# A nanobody against a bacterial ABM domain

The target is a bacterial protein containing an ABM domain.

Target sequence: MEERITIACYKPKSGKAEALRQLMKTHLPTLKEQKLVTERASIMMEAKDGTILEVFEWKSQAAIDQAHSNPAVLKMWEKFGEVCEYIPIGKVEEAADLFSGFTPFI

The site spans a helical face (Q61, D65, H68, S69, L74, K75, W77, E78 and G81), a strand (C84, E85 and Y86) and the loop residue K13. The binder is a nanobody of 115 residues, numbered sequentially rather than by an antibody scheme.

Starting nanobody: QVQLVESGGALVQPGGSLRLSCAASGFAVSRGWNRWYRQAPGKEREWVAGMSGDGGTRSYEDSVKGRFTISRDDARNTVYLQMNSLKPEDTAVYYCNVLSSGFYWGQGTQVTVSS

In silico complex, binder last:
């Protein structure tokens, strides 16, 4: 049994921050509908530069792999690709702080 | 900047084989999820095959299982789709796709299966 927690970081493209914020509302609901994530509540937050961070729990590595071939998930992620880039958490400025602080999102 | 260029599409007879190539630049194929899609005339683009960045997970749409194989050459930074036992229903434009720092698409390569 191996649940997996991911920290995903979404850096909005120029002029796309509001579009990204709207798409973020669909991310966990879609994954839950496809039965890929656990019941653990997710946490979303916003960095100073508008990057959105999302901490959520997958059911397993197999669920992560299945998301990459799931039509509903892929259609959603294509929309994310129009409005943001995925960046490593280490590229988020606050991640270098001893105690990283973020604005709550949602 | 990320670019993907497909090649290898051709006209083939039913039962034939083709290998499609997707040459990538601007990122390493081993650092992303690599996929093939296809779009037949008048239909929506559909997922065909995918492979994880470490190559440990490969998956296929049901209609192509056992006939198509996704693979990768990290030294050439290229993803392949080996297509065997081709059928007229496989006629489509084939696109490669990668998820890495974003979603990136190639321009597509035409595969036509007819006698």
């Amino acid at each position: 049994m191996e649940e997996r927690i991911t920290i995903a970081c979404y850096k909005p493209k120029s002029g796309k921050a509001e579009a990204l914020r709207q798409l973020m509302k669909t991310h966990l609901p879609t994954l839950k509908e496809q039965k890929l994530v656990t019941e653990r509540a997710s946490i979303m937050m916003e960095a100073k530069d508008g990057t959105i961070l999302e901490v959520f729990e997958w059911k397993s590595q197999a669920a992560i792999d299945q998301a990459h071939s799931n039509p509903a998930v892929l259609k959603m992620w294509e929309k994310f690709g129009e409005v943001c880039e995925y960046i490593p958490i280490g590229k988020v400025e606050e991640a270098a702080d001893l105690f990283s602080g973020f604005t709550p999102f949602i | 900047q990320v670019q993907l260029v497909e090649s290898g599409g051709a006209l083939v007879q039913p039962g034939g084989s083709l290998r499609l190539s997707c040459a990538a630049s601007g990122f390493a194929v081993s650092r992303g999820w690599n996929r093939w899609y296809r779009q037949a005339p008048g239909k929506e683009r559909e997922w065909v095959a995918g492979m994880s960045g470490d190559g440990g997970t490969r998956s296929y749409e049901d209609s192509v299982k056992g006939r198509f194989t996704i693979s990768r050459d990290d030294a050439r930074n290229t993803v392949y789709l080996q297509m065997n036992s081709l059928k007229p229903e496989d006629t489509a434009v084939y696109y490669c796709n990668v998820l890495s720092s974003g979603f990136y698409w190639g321009q597509g390569t035409q595969v036509t299966v007819s006698s």

All structures and binding outcomes here are computed, and none is measured. Each step mutates the incumbent, the best nanobody so far, and is judged against it.

## The CDRs at the helices and strand

The starting nanobody has no reliable pose, so its glycines at 55 (CDR2) and 102 (CDR3) have no known partners. What do G55→R and G102→N do together?

They are predicted to improve binding and become part of the incumbent. R55 lies against the target's Q61 and forms a salt bridge with D65. N102 rests on the target's G81 and hydrogen-bonds to the backbone of G81 and C84. The new side chains plausibly anchor separate loops, though their shares cannot be separated.

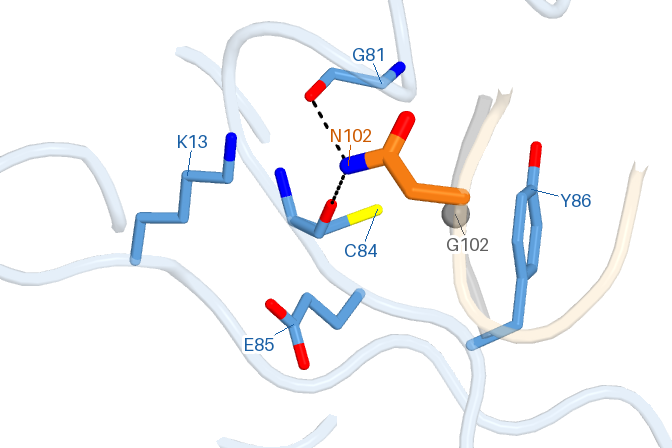
G102→N near the target's K13, G81, C84, E85 and Y86, with the old side chain gray, the new one orange and target residues blue. The close-ups each come from a single predicted structure, whose polar contacts are dashed; the text follows the consensus of the predictions, so the two can differ.

R35 in CDR1 hydrogen-bonds to the target's H68, including its backbone, while L99 in CDR3 lies against W77 and Y86. What follows from R35→S with L99→V?

The calculation strongly disfavors the pair, and no dependable pose remains. Both replacements are shorter and may fail to reach their partners.

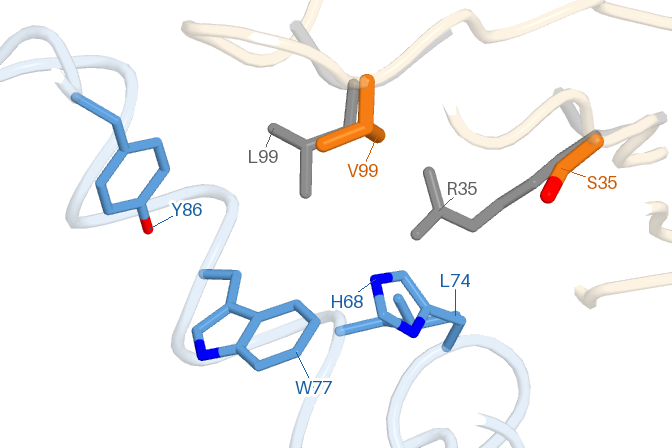
L99→V and R35→S with the target's H68, L74, W77 and Y86.

How does L99→R fare alone, at that same contact with the target's W77 and Y86?

The predicted effect is negative, and the pose again becomes uncertain. A charged group probably suits this aromatic patch less well than compact, nonpolar leucine.

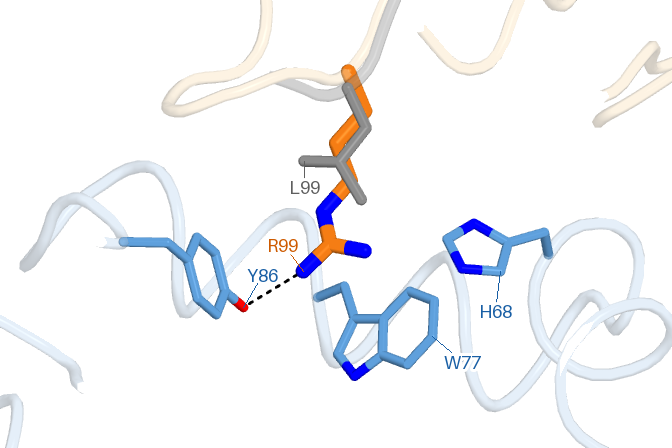
L99→R with the target's H68, W77 and Y86.

With R35 still bonded to the target's H68, and T57 in CDR2 only grazing D65, what comes of R35→W and T57→L?

The pair is favored by the calculation and is kept. W35 preserves the bond to the H68 backbone and lies against H68 and L74. L57 settles against D65, and the binder's W105 gains contact with E78. Tryptophan offers a hydrogen-bond donor on a broad nonpolar ring, which may explain the gain, but leucine could contribute too.

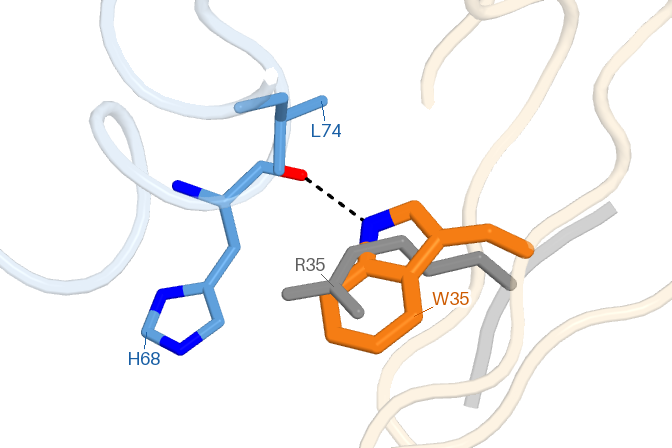
R35→W with the target's H68 and L74.

## The strand edge and CDR2

S101 in CDR3 hydrogen-bonds to the target's E85 and pairs backbone to backbone with Y86. What happens when S101→G removes its side chain?

The mutation is predicted to improve binding and joins the incumbent. The pairing with Y86 survives, and the binder's F103 now meets G81, while N102 gives up its contacts with G81 and C84. Glycine's flexibility may let the loop sit more comfortably, outweighing the lost hydrogen bonds.

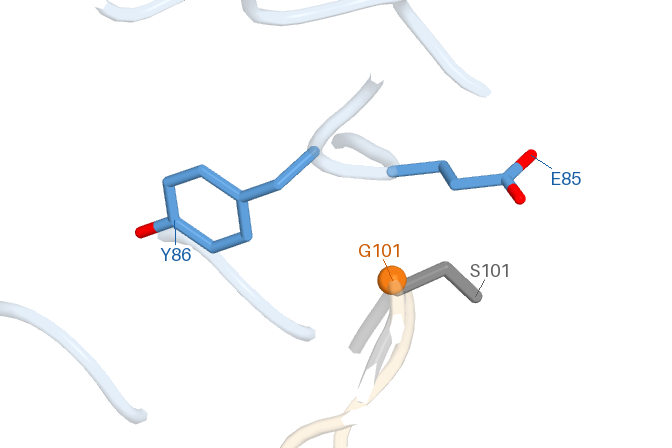
S101→G with the target's E85 and Y86.

In CDR2, R55 touches the target's Q61 and D65, forming a salt bridge with the latter, and S59 just brushes S69. What is the effect of R55→L with S59→G?

The predicted effect is strongly negative. L55 hardly reaches D65, and G59 remains at the fringe of S69. Losing the salt bridge is the likeliest cause, although glycine may also loosen the loop.

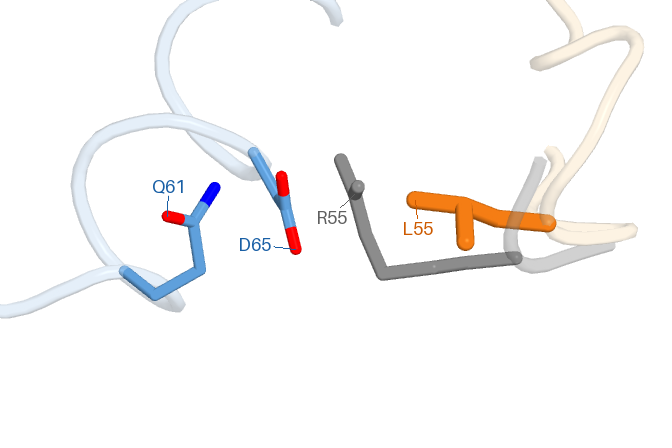
R55→L with the target's Q61 and D65.

L99 now rests against the target's Y86. Does L99→M, another nonpolar side chain, change anything?

It is predicted to impair binding. M99 still meets Y86, but the binder's F103 loses G81. Leucine's branched shape may support the surrounding loop in a way that flexible methionine does not.

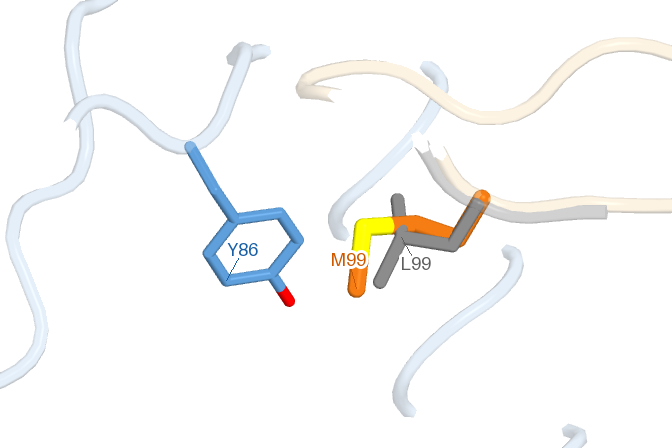
L99→M with the target's Y86.

G101 pairs with the backbone of the target's Y86, and N102 lies against E85. How does the calculation treat G101→A with N102→E?

It strongly disfavors them and yields no trustworthy pose. Alanine may restrict the loop, and glutamate brings negative charge toward E85. Either could be responsible.

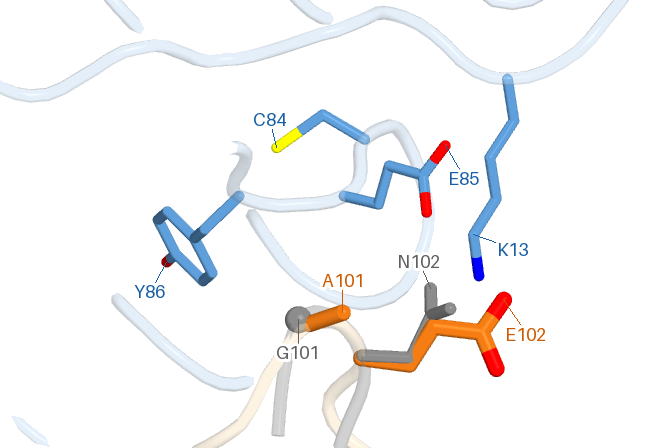
N102→E and G101→A with the target's K13, C84, E85 and Y86.

S59 scarcely meets the target's S69, while N102 sits against E85. What about S59→T with N102→H?

The predicted effect is negative. Yet T59 makes fuller contact with S69, and H102 stays against E85 and adds a hydrogen bond to it. These contacts do not explain the decline.

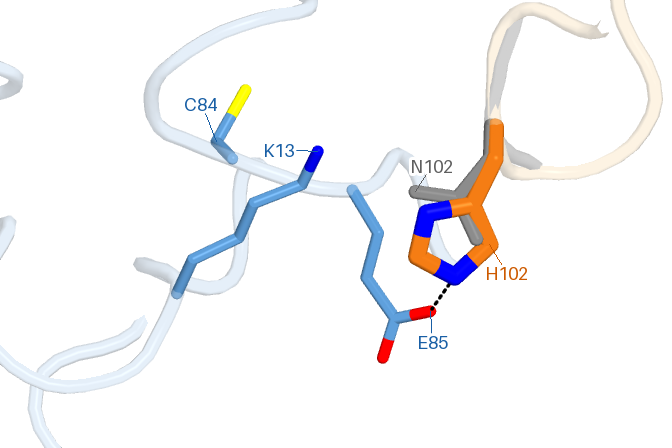
N102→H with the target's K13, C84 and E85.

## Around H68 and the neighboring surfaces

W33 in CDR1 covers the target's D65 and H68. What does W33→L do?

It is predicted to impair binding severely. L33 reaches only H68, and the binder's W35 loses its close fit against that histidine. The large ring at 33 probably both covers the helix and helps position W35.

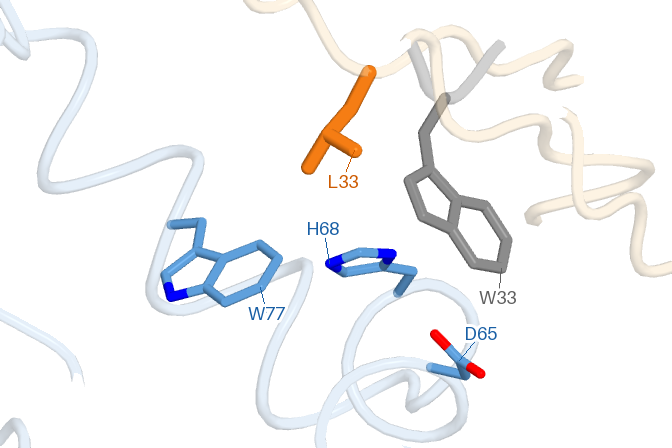
W33→L with the target's D65, H68 and W77.

W35 bonds to the backbone of the target's H68 and lies against H68 and L74, while S59 is marginal at S69. How do W35→Y and S59→Q compare?

They are disfavored by the calculation. Y35 keeps the ring contacts but bonds to the H68 side chain instead of its backbone. Q59 meets S69 and bonds to the D65 backbone, and the binder's W33 gains a bond to H68, while F103 loses G81. The lost backbone bond at 35 may matter more than the additions, though this step cannot isolate it.

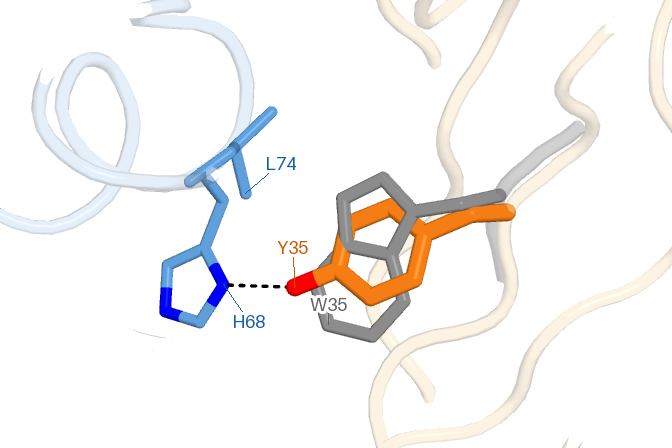
W35→Y with the target's H68 and L74.

W33 lies over the target's D65 and H68, and R55 touches Q61 and pairs its charge with D65. What results from W33→R with R55→Y?

The predicted effect is strongly negative, with no credible pose left. The pair removes both the tryptophan ring and the existing salt bridge, and an arginine at 33 apparently cannot compensate.

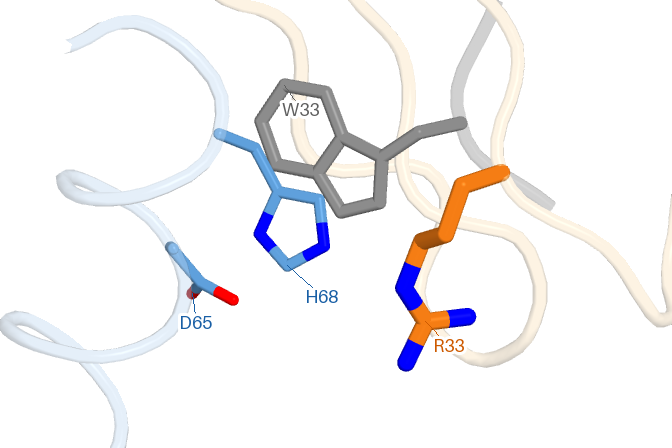
W33→R with the target's D65 and H68.

Over at the strand, N102 rests against the target's E85. How does N102→D, similar in shape but charged, fare?

It is predicted to impair binding. D102 forms a salt bridge with the target's K13 but no longer lies against E85. With acidic and basic neighbors so close, a neutral amide may be the better compromise.

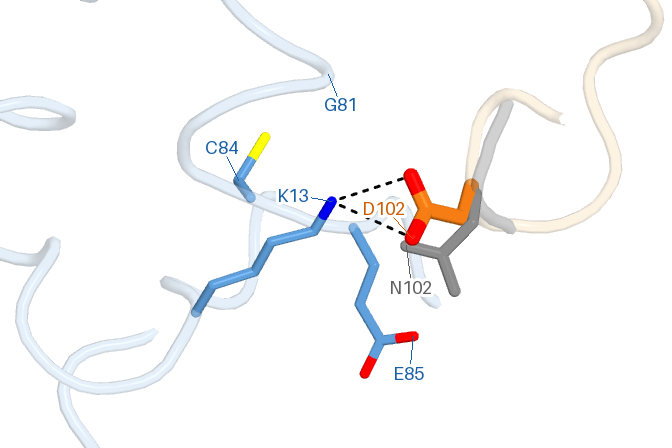
N102→D with the target's K13, G81, C84 and E85.

W35 touches the target's L74 and H68 and bonds to the H68 backbone, while L57 leans on D65. What do W35→Y and L57→F produce?

The calculation strongly disfavors the combination. Y35 keeps L74 and bonds to the H68 side chain, but loses both the backbone bond and the close fit against H68. F57 still meets D65, and the binder's W33 gains a bond to H68, while its framework residue R45 loses a salt bridge with E78. Tyrosine's different geometry or phenylalanine's bulk may shift the whole nanobody.

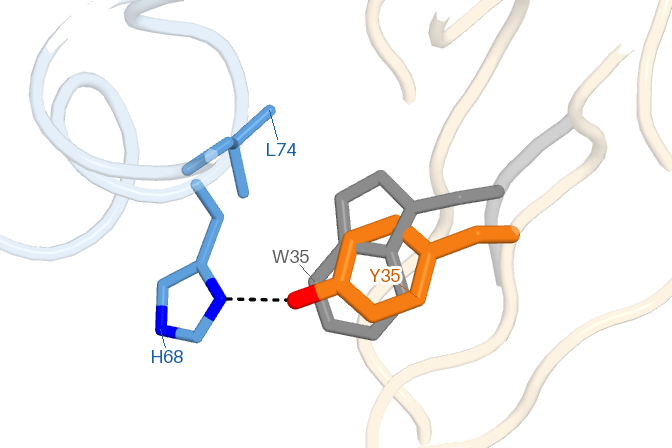
W35→Y with the target's H68 and L74.

## CDR3 and CDR1 across the site

L99 lies against the target's Y86. What happens with the polar ring introduced by L99→H?

The predicted effect is strongly negative. H99 holds no lasting target contact, and the binder's F103 loses G81, although N102 gains a bond to the Y86 backbone. As with valine, arginine and methionine, the inference is that this spot wants leucine's particular shape and nonpolar character.

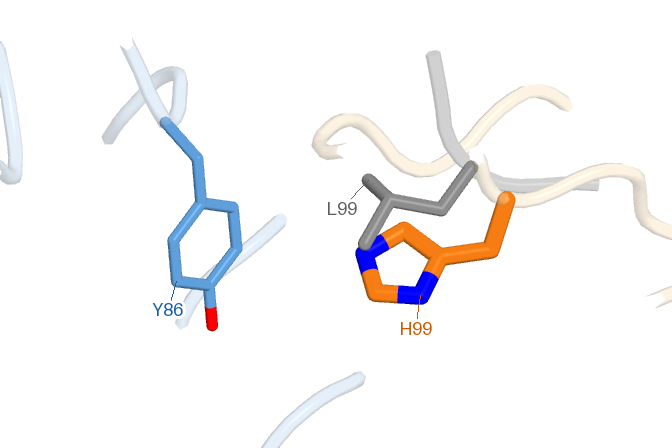
L99→H with the target's Y86.

N34, between the CDR1 tryptophans, makes no persistent contact with the target. Does N34→T matter?

It is favored by the calculation and enters the incumbent. T34 makes no persistent contact either, so the interface offers no direct explanation. Threonine, which suits strand conformations, might steady the segment carrying W33 and W35.

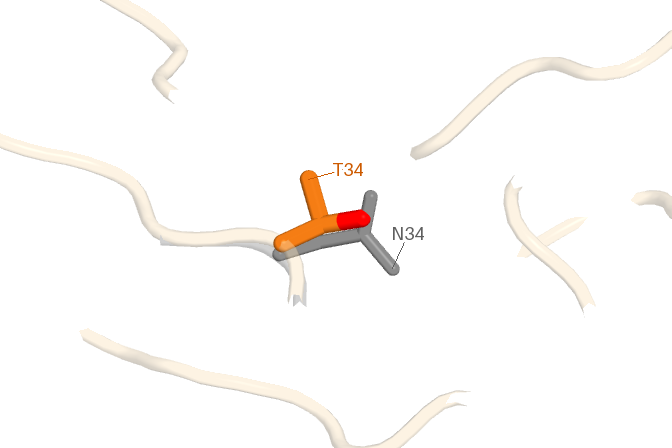
N34→T, with no target residue close enough to be drawn.

In this incumbent, W33 lies against the target's H68, and N102 touches E85 and hydrogen-bonds to K13. What comes of W33→H with N102→E?

The pair is predicted to impair binding greatly. H33 still meets H68, with a smaller ring. E102 forms a salt bridge with K13 but also presses its negative charge close to E85. Repulsion and reduced coverage may both contribute.

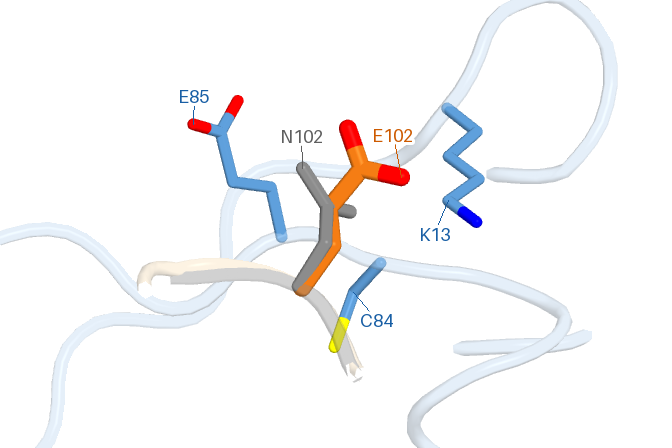
N102→E with the target's K13, C84 and E85.

W35 retains its backbone bond to the target's H68 and its fit against H68 and L74, while F103 in CDR3 lies on W77 and G81. How do W35→F and F103→I fare?

They are strongly disfavored by the calculation, and the pose is no longer reliable. Phenylalanine cannot donate the hydrogen bond at 35, and isoleucine lacks a flat ring at 103. Either loss could unsettle the complex.

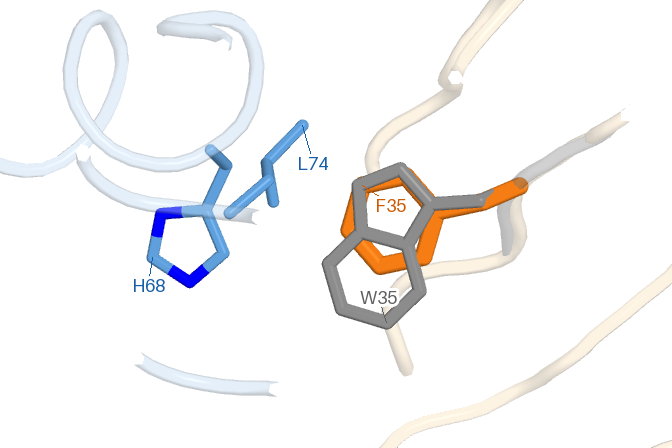
W35→F, with the variant laid onto the earlier design's pose, beside the target's H68 and L74.

With W35 at the target's H68 and L74, and G101 paired with the Y86 backbone, what is the effect of W35→R and G101→N?

The predicted effect is strongly negative. R35 bonds to the backbone and side chain of H68 and touches L74, but lacks the ring's fit against H68. N101 keeps the Y86 pairing and bonds to E85. The binder's N102 moves from K13 and E85 to G81, F103 loses G81, and R55 gains contact with D65. This resembles the arrangement seen with serine at 101, suggesting that a side chain there shifts CDR3, though the loss of W35 may weigh as much.

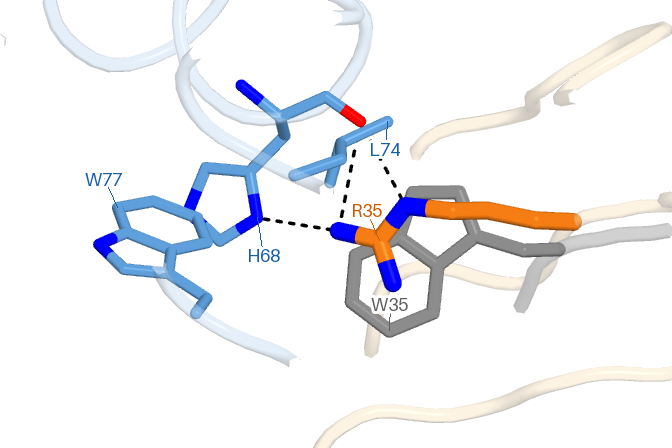
W35→R with the target's H68, L74 and W77.

## What the target wants

The best design carries N34→T, R35→W, G55→R, T57→L, S101→G and G102→N. It has a confident modelled interface and is predicted to bind far better than the starting nanobody.

Final nanobody: QVQLVESGGALVQPGGSLRLSCAASGFAVSRGWTWWYRQAPGKEREWVAGMSGDRGLRSYEDSVKGRFTISRDDARNTVYLQMNSLKPEDTAVYYCNVLSGNFYWGQGTQVTVSS

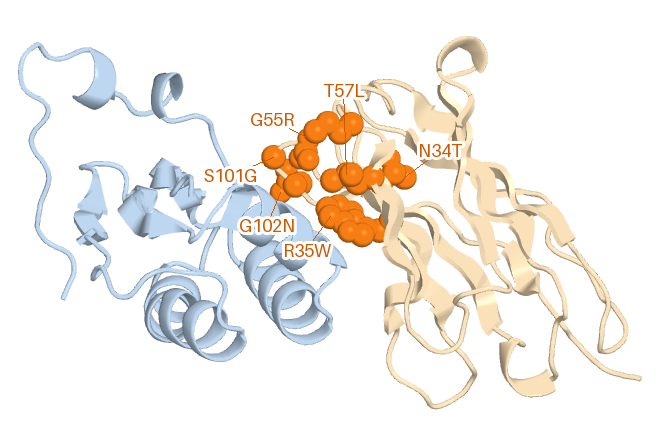
The final complex, with the target pale blue, the binder pale orange and side chains that differ from the start as orange spheres.

On the helical face, the predictions favor tryptophans at binder positions 33 and 35 against the target's H68, with W35 also reaching L74 and bonding to the H68 backbone. Threonine is preferred to asparagine between them. The target's D65 is served by a positive charge at 55 and leucine at 57. In the framework, E44 and R45 form salt bridges with the target's K75 and E78, and W47 covers S69 and L74, though these positions are never varied.

Along the strand, the predictions favor leucine at 99 against the target's Y86, glycine at 101 for backbone pairing, and neutral asparagine at 102 between K13 and E85. F103 supplies a ring against the target's W77 and G81. Support for the choices at 35, 55, 57 and 103 comes only from paired mutations.

The calculations argue against shrinking either CDR1 tryptophan, removing the charge at 55, replacing L99, restoring a side chain at 101 or placing an acid at 102. An extra hydrogen bond or salt bridge is not enough by itself, since several variants gain one and are still predicted to bind less well.